# Redesigning a two-helix minibinder against regX3, one mutant at a time

The target is the sensory transduction protein regX3 from Planctomycetes bacterium Poly30.

Target sequence: MKSQWASDALFDLTDQGSSLPRLHNPVVMRERVLMVEDDEALRTGMAEHLDARGFDVTCVADGLTALEQLLFADFDVILLDLGIPRMSGQKLLHELRREREIPRLPIVLLTGSDIQDAERAARHGVFAVHRKPAKARHIAQSLRSAVYYG

Starting binder, 68 residues: MKSELEKILEEEMAKAKKEFKETLEEFREYYDSGKFDPEYEEYGWSRIRFYRRLLYIFKRRLRKFRRR

Backbone model:
């Protein structure tokens, strides 16, 4: 049983349960997302939606650029497409998860791959898996949960 | 007001960043070539892992100086 947060976290899944006016947004941490996605339209559309929901999104189109960004900038969560070019997203995921000296970031998958590929990727300890097409609001909820609980 | 140790760490980090970027570019060229060479690929990944770990250590130590 996942006891440490399960009942309270499930009960408090909406981070919007408090007062509606957040005009002065006193201490609103913009979660920093590294989005690894080669589809330009999805990358642009998703980044715009996530930005509107309070995320600070950096987008990259391939895994090697993702590794460079992870080293030279700070992130709270990774949104990863398994179908990126040059090297497979599964290889990137494997390399990120085999590392023991650098603190892990939670990873949310967004993929067009079949269920077997998603299941193989999930064995590497990802926070959540979303299959394309996916609604941006569901991705945002998953990313926020990953930052808070992952 | 930088200490001598902080200056040394910055210099070593800059050298390691240069090596890391060169390694990434070589590896990018490998993937762009379309070659299939698993031993070269694993060698490239071992270099990437080494530099990522080294740079993480430098970055962490520099943060301590900048926080006081």
């Amino acid at each position: 049983m996942k006891s440490q947060w399960a009942s309270d976290a499930l009960f408090d899944l909406t981070d919007q349960g408090s007062s509606l006016p957040r005009l002065h947004n006193p201490v609103v941490m913009r979660e920093r997302v590294l989005m690894v996605e080669d589809d330009e339209a999805l990358r642009t559309g998703m980044a715009e939606h996530l930005d509107a929901r309070g995320f600070d999104v950096t987008c990259v189109a391939d895994g090697l650029t993702a590794l460079e960004q992870l080293l030279f900038a700070d992130f709270d969560v990774i949104l990863l497409d398994l179908g990126i070019p040059r090297m497979s997203g599964q290889k990137l995921l494997h390399e990120l998860r085999r590392e023991r000296e650098i603190p892990r970031l939670p990873i949310v998958l967004l993929t067009g791959s079949d269920i077997q590929d998603a299941e193989r990727a999930a064995r590497h300890g990802v926070f959540a898996v979303h299959r394309k097409p996916a609604k941006a609001r569901h991705i945002a909820q998953s990313l926020r949960s990953a930052v808070y609980y992952g | 007001m930088k200490s001598e140790l902080e200056k040394i760490l910055e210099e070593e980090m800059a050298k390691a960043k240069k090596e890391f970027k060169e390694t990434l570019e070589e590896f990018r060229e490998y993937y762009d070539s379309g070659k299939f060479d698993p031993e070269y690929e694993e060698y490239g990944w071992s270099r990437i892992r080494f530099y990522r770990r080294l740079l993480y250590i430098f970055k962490r130590r520099l943060r301590k100086f900048r926080r006081r």

The structures and the changes in binding described here are all computed by a prediction model; nothing was measured in the lab.

1. The p.Trp45Phe + p.Leu55Val mutant's affinity for the target is estimated to be higher than that of the starting design, the first incumbent. Both positions are on the binder's helix 2. Trp45 lies against the target's Leu67, Met87, Lys91 and Glu95; Phe45 keeps all but Leu67. Leu55 touches the target's Leu71 and Phe72, and Val55 keeps only Leu71. The gain therefore doesn't come from more contact at these two sites. The whole pose shifts, and binder Glu42 picks up a salt bridge with the target's Arg98, which may be part of the reason. The two substitutions can't be separated, and both are carried forward.

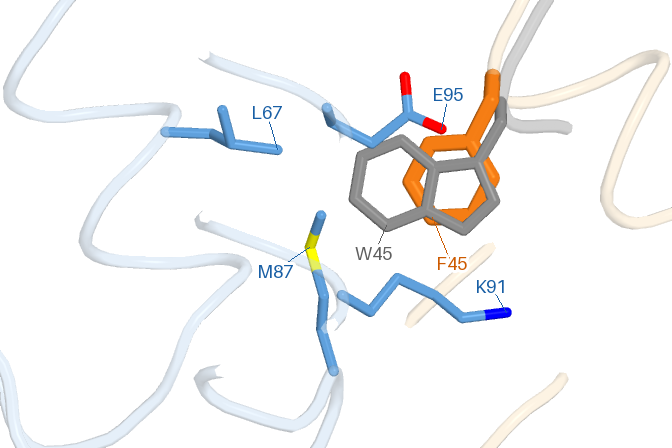
Binder p.Trp45Phe beside the target's Leu67, Met87, Lys91 and Glu95, with the old side chain in gray, the new one in orange and the target's residues in blue. These views use one predicted model apiece and draw its polar contacts as dashes; only those that persist from model to model count as bonds in the text.

2. With p.Glu42Gln + p.Arg52Phe in place, the binder is predicted to underperform the incumbent by a wide margin. Both residues are on helix 2. Glu42 holds the salt bridge with the target's Arg98, and Gln42 makes no lasting contact. Arg52 rests on the target's Leu71 and Ile102, while Phe52 reaches Leu67 and Leu70 as well. More greasy contact at 52 evidently doesn't rescue the mutant. A likely factor is that glutamine has no charge to offer Arg98, though the pair was tried only together. The incumbent stays.

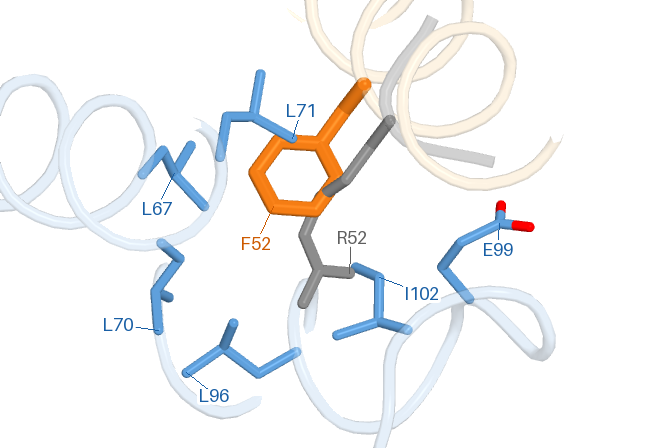
Binder p.Arg52Phe beside the target's Leu67, Leu70, Leu71, Leu96, Glu99 and Ile102.

3. The predicted affinity of the p.Phe27Gln + p.Tyr43Glu + p.Lys59Arg mutant, set against the incumbent, comes out ahead. Residue 27 is on helix 1, the other two on helix 2. Gln27 still touches the target's Leu64, as Phe27 did. Position 43 has no steady contact before or after. Arg59 keeps the hydrogen bond that Lys59 made to the backbone of the target's Leu71. With so little changed locally, the gain may owe something to contacts elsewhere: binder Glu42 now also pairs with the target's Lys91, and Phe45 reaches Leu64. All three substitutions are carried forward, with no way to rank them.

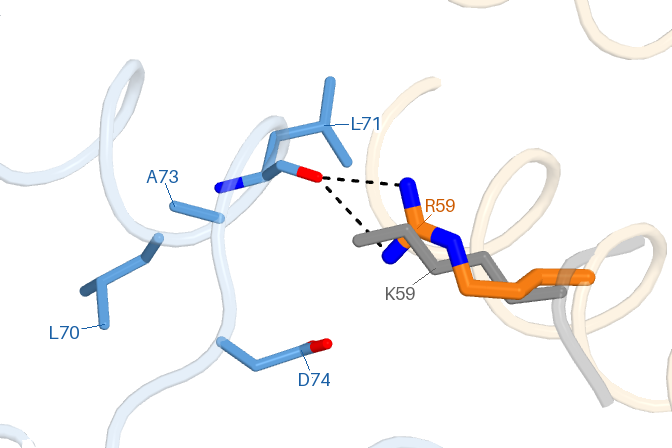
Binder p.Lys59Arg beside the target's Leu70, Leu71, Ala73 and Asp74.

4. The p.Lys21Arg + p.Arg53Ser + p.Tyr56Leu mutant's affinity for the target is estimated to be lower than that of the incumbent. On helix 1, Arg21 keeps everything Lys21 had: a salt bridge with the target's Glu68 and contact with Phe72. The changes are on helix 2. Arg53 pairs with the target's Glu99 and lies against Glu101, whereas Ser53 only grazes Glu101. Tyr56 covers Glu101, Ile102 and Pro103, whereas Leu56 touches Leu71 and Ile102. Serine's lack of charge probably hurts beside two acidic residues, but Leu56 may share the blame. The incumbent stays.

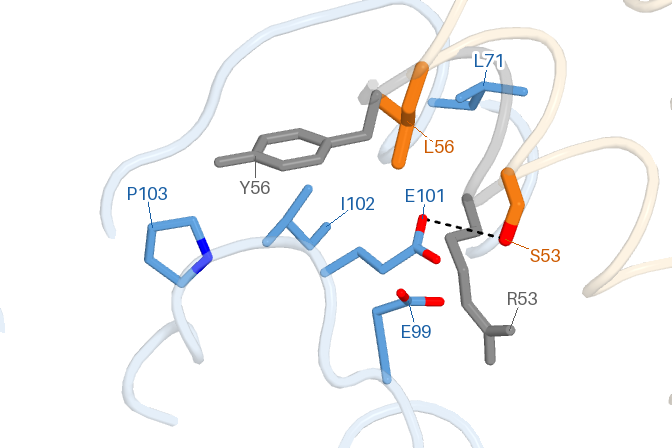
Binder p.Tyr56Leu and p.Arg53Ser beside the target's Leu71, Glu99, Glu101, Ile102 and Pro103.

5. With p.Arg28Met + p.Asp32Gly + p.Arg49Glu in place, the binder is predicted to underperform the incumbent by a wide margin. In the incumbent, Arg28 on helix 1 pairs with the target's Asp62 and hydrogen-bonds to Thr65. Asp32, also on helix 1, pairs with Arg86, and Arg49 on helix 2 pairs with Glu95. The model finds no reliable placement for the mutant, so its new contacts can't be read. The charges suggest a reason: two partners lose their charge, and Glu49 would face the target's Glu95 with the same sign. The incumbent stays.

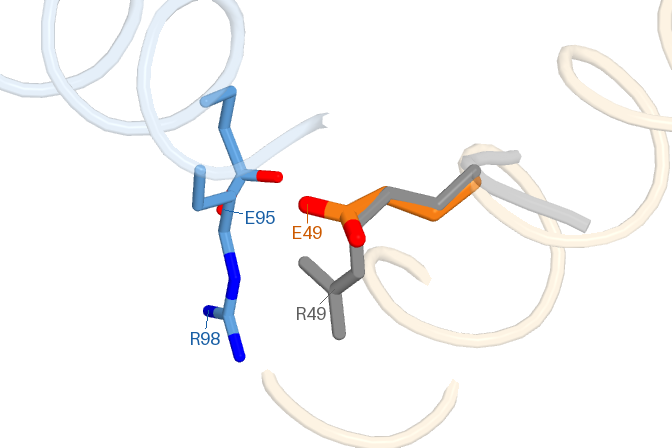
Binder p.Arg49Glu, laid onto the earlier design's pose, beside the target's Glu95 and Arg98.

6. The predicted affinity of the p.Asp32Gly + p.Glu42Lys + p.Ile48Val mutant, set against the incumbent, comes out far behind. Asp32, on helix 1, loses its salt bridge with the target's Arg86 when it becomes glycine. Glu42, on helix 2, pairs with the target's Lys91 and Arg98, and Lys42 holds neither. Residue 48, also on helix 2, only brushes Leu67 in either form. The probable trouble is charge, since Lys42 carries the same sign as the two target residues it would have to meet. How much Gly32 adds is unclear. The incumbent stays.

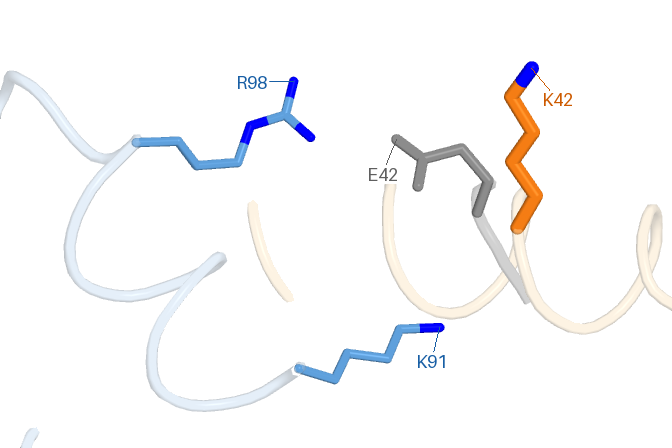
Binder p.Glu42Lys beside the target's Lys91 and Arg98.

7. The p.Lys17Phe + p.Lys21Val + p.Arg28Lys mutant's affinity for the target is estimated to be far lower than that of the incumbent. All three sit on helix 1. Phe17 stays against the target's Phe72, just as Lys17 did. Val21 gives up the salt bridge with Glu68. Lys28 still touches the target's Leu64 and Arg86, but loses both the salt bridge with Asp62 and the hydrogen bond to Thr65. Valine has no charge to pair with Glu68, which likely costs something. Lys28 is still positive, so charge alone doesn't account for what is lost there. The incumbent stays.

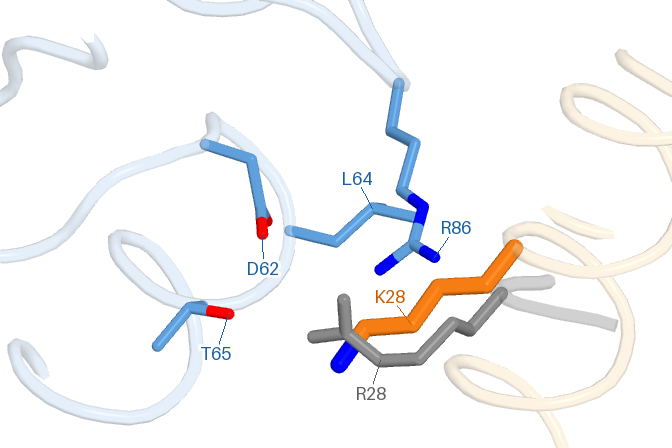
Binder p.Arg28Lys beside the target's Asp62, Leu64, Thr65 and Arg86.

8. With p.Glu11Arg + p.Lys21Arg in place, the binder is predicted to roughly match the incumbent. Both residues are on helix 1. Position 11 has no steady contact with the target in either form. Arg21 keeps the salt bridge with the target's Glu68 and the contact with Phe72, as expected when one positive side chain replaces another. Elsewhere, binder Arg60 gains a salt bridge with the target's Glu101 while Arg52 lets go of Leu71. Neither substitution is carried forward.

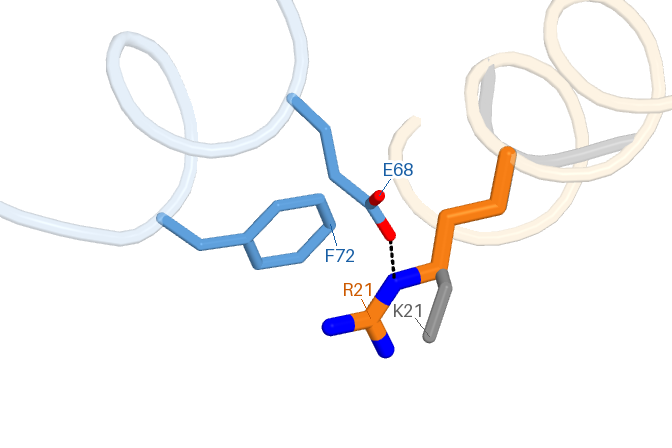
Binder p.Lys21Arg beside the target's Glu68 and Phe72.

9. The predicted affinity of the p.Phe20Lys + p.Leu24Thr + p.Glu42Phe mutant, set against the incumbent, comes out far behind. On helix 1, Phe20 lies against the target's Leu67, Glu68, Leu71 and Phe72, and Leu24 against Leu64 and Glu68. On helix 2, Glu42 pairs with Lys91 and Arg98. The mutant has no dependable pose, so there are no new contacts to compare. The likeliest reading is a mismatch of polarity: charged and polar groups replace greasy ones near the leucines, and a greasy one replaces the acid near the basic pair. The incumbent stays.

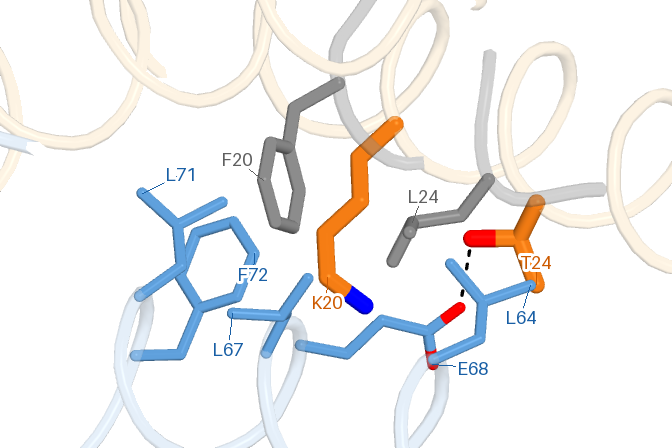
Binder p.Phe20Lys and p.Leu24Thr beside the target's Leu64, Leu67, Glu68, Leu71 and Phe72.

10. The p.Arg49Tyr + p.Val55Ala + p.Arg59Ile mutant's affinity for the target is estimated to be far lower than that of the incumbent. All three are on helix 2. Tyr49 still rests on the target's Arg98 but drops the salt bridge with Glu95. Ala55 keeps its contact with Leu71. Ile59 merely skims Leu71, without the hydrogen bond Arg59 makes to that residue's backbone. Arg60 gains a hydrogen bond to the backbone of Glu101, evidently too little to compensate. The loss of polar partners at 49 and 59 probably matters, in unknown shares. The incumbent stays.

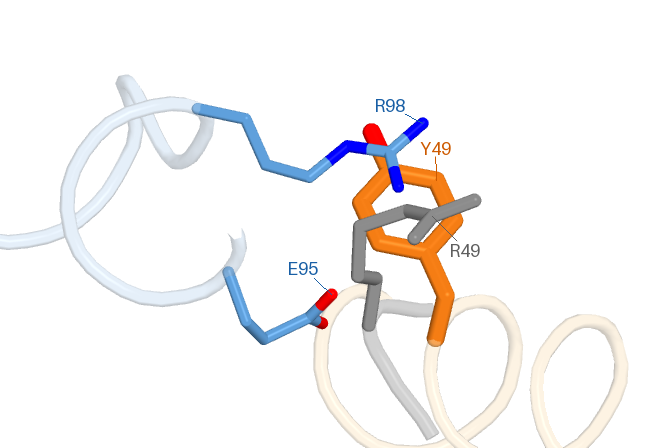
Binder p.Arg49Tyr beside the target's Glu95 and Arg98.

11. With p.Phe20Tyr + p.Phe45Met + p.Arg53Asp in place, the binder is predicted to underperform the incumbent by a wide margin. On helix 1, Tyr20 gains a hydrogen bond to the backbone of the target's Leu67 and keeps Leu71 and Phe72, but leaves Glu68. On helix 2, Met45 keeps Met87 and Glu95 but loses Leu64 and Lys91. Asp53 still touches Glu101, yet now sits near Glu99 with a matching negative charge, where Arg53 had a salt bridge. That repulsion is a plausible cause, though the other two substitutions can't be cleared. The incumbent stays.

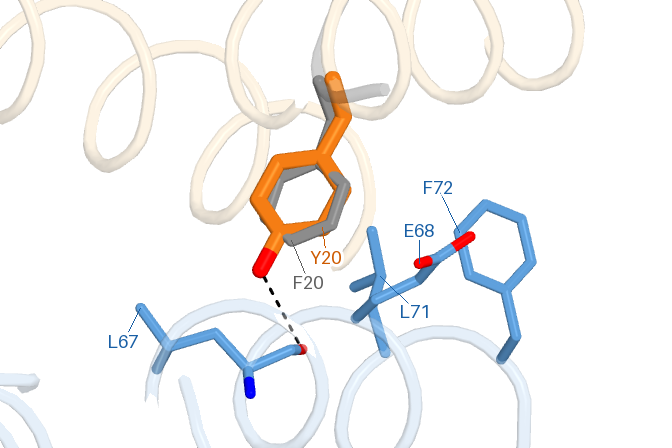
Binder p.Phe20Tyr beside the target's Leu67, Glu68, Leu71 and Phe72.

12. The predicted affinity of the p.Phe45Asn + p.Arg49Lys + p.Tyr56Val mutant, set against the incumbent, comes out far behind. All three are on helix 2. Phe45 spans the target's Leu64, Met87, Lys91 and Glu95, while Asn45 just reaches Met87. Lys49 loses the salt bridge with Glu95 and lies against Glu99 instead. Val56 holds on to Glu101 but not Ile102 or Pro103. Asparagine and valine are both smaller than the aromatic rings they replace, which probably explains part of the lost contact. The incumbent stays.

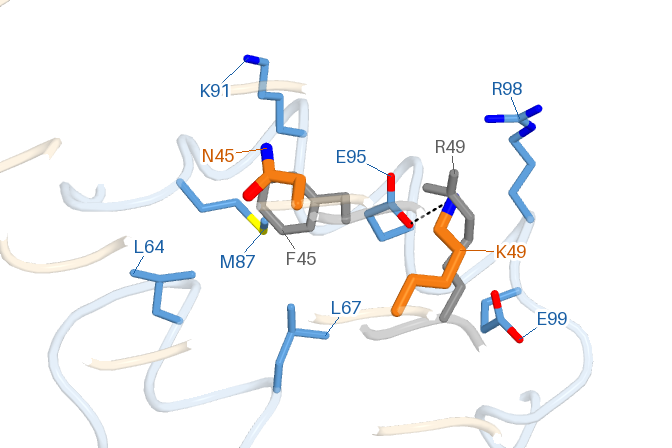
Binder p.Arg49Lys and p.Phe45Asn beside the target's Leu64, Leu67, Met87, Lys91, Glu95, Arg98 and Glu99.

13. The p.Tyr31Leu + p.Tyr56Lys mutant's affinity for the target is estimated to be far lower than that of the incumbent. Tyr31, on helix 1, touches the target's Leu64, Arg86 and Met87; Leu31 keeps only Leu64. Tyr56, on helix 2, covers Glu101, Ile102 and Pro103. Lys56 stays with Glu101, hydrogen-bonds to its backbone and touches Leu71, but leaves Ile102 and Pro103. Each position gives up an aromatic ring, and the likely cost is the surface those rings covered. Which loss weighs more is unknown. The incumbent stays.

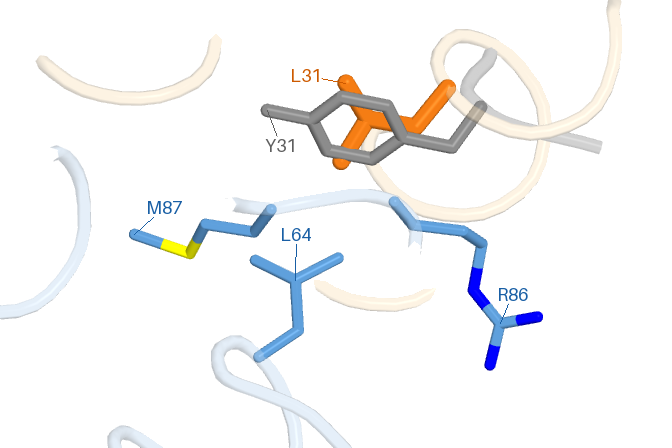
Binder p.Tyr31Leu beside the target's Leu64, Arg86 and Met87.

14. With p.Lys21Arg + p.Arg52Glu in place, the binder is predicted to roughly match the incumbent. Arg21, on helix 1, again keeps the target's Glu68 and Phe72. On helix 2, Arg52 rests on Leu71 and Ile102, and Glu52 trades both for a salt bridge with the target's Arg100. Nearby, binder Arg53 switches its salt bridge from Glu99 to Glu101, and Arg60 also pairs with Glu101. The new ion pairs may offset the lost contacts at 52. Neither substitution is carried forward.

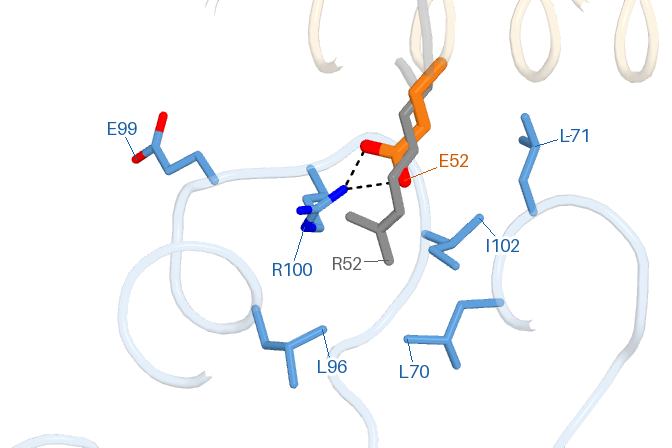
Binder p.Arg52Glu beside the target's Leu70, Leu71, Leu96, Glu99, Arg100 and Ile102.

15. The predicted affinity of the p.Lys17Ala + p.Arg28Thr mutant, set against the incumbent, comes out behind. Both residues are on helix 1. Ala17 still touches the target's Phe72. Thr28 touches only Arg86, losing the salt bridge with Asp62, the hydrogen bond to Thr65 and the contact with Leu64. Threonine is shorter than arginine and uncharged, so it is the likelier source of the drop, although Ala17 isn't ruled out. The incumbent stays.

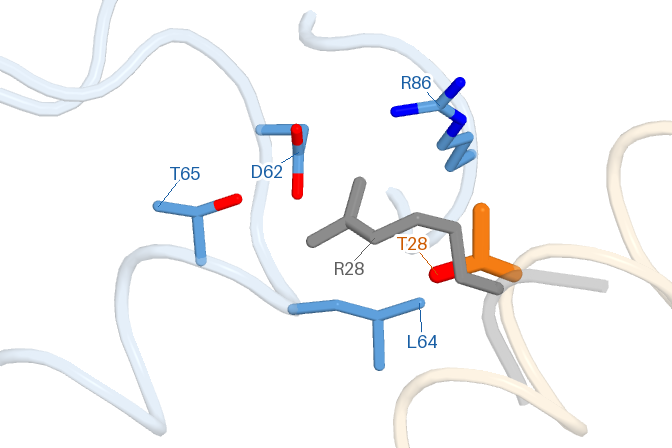
Binder p.Arg28Thr beside the target's Asp62, Leu64, Thr65 and Arg86.

16. The p.Glu4Lys + p.Lys21Arg mutant's affinity for the target is estimated to be close to that of the incumbent. Both residues are on helix 1. Position 4 has no steady contact with the target, whether acidic or basic. Arg21 once more holds the salt bridge with Glu68 and the contact with Phe72. Binder Arg52 loses touch with Leu71, with no clear effect on the outcome. Neither substitution is carried forward.

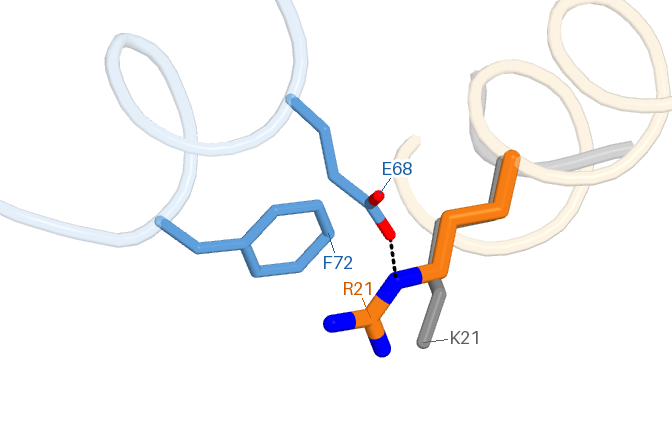
Binder p.Lys21Arg beside the target's Glu68 and Phe72.

The best design overall is therefore the start plus p.Trp45Phe, p.Leu55Val, p.Phe27Gln, p.Tyr43Glu and p.Lys59Arg. It is predicted to bind far better than the starting design.

Final binder: MKSELEKILEEEMAKAKKEFKETLEEQREYYDSGKFDPEYEEEGFSRIRFYRRLVYIFRRRLRKFRRR

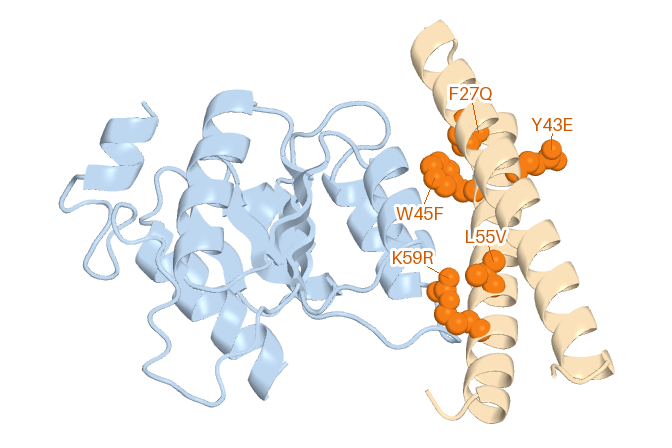
The whole final complex, with the target in pale blue, the binder in pale orange, and the side chains that differ from the start shown as orange spheres.

What does this target want from a binder? The predictions favor a greasy core ringed by matched charges. Phe20 and Leu24 on helix 1 meet the target's leucines and Phe72, and Phe45 on helix 2 reaches Leu64 and Met87. Tyr31 and Tyr56 extend that surface with aromatic rings. Every mutant that altered one of these five after Phe45 was in place is predicted to be weaker, though always with other substitutions alongside.

Around the core, the predictions favor an acid at 42 for the target's Lys91 and Arg98, and an acid at 32 for Arg86. They favor arginine at 28 for Asp62 and Thr65, at 49 for Glu95, and at 53 for Glu99. Lysine at 28 or 49 lost the salt bridge, so a positive charge alone may not be enough there. Position 21 seems to need only a positive charge, since arginine does as well as lysine in two near-even mutants. At 59, lysine and arginine both make the hydrogen bond to Leu71's backbone.

Some positions look forgiving. Residues 4 and 11 tolerate a reversed charge, glutamine serves at 27, and glutamate is accepted at 52. What to avoid, on these predictions, is a side chain with the same charge as its target neighbor, or a polar one in the greasy core. Because every mutant combined at least two substitutions, these remain leanings rather than proven rules for single residues.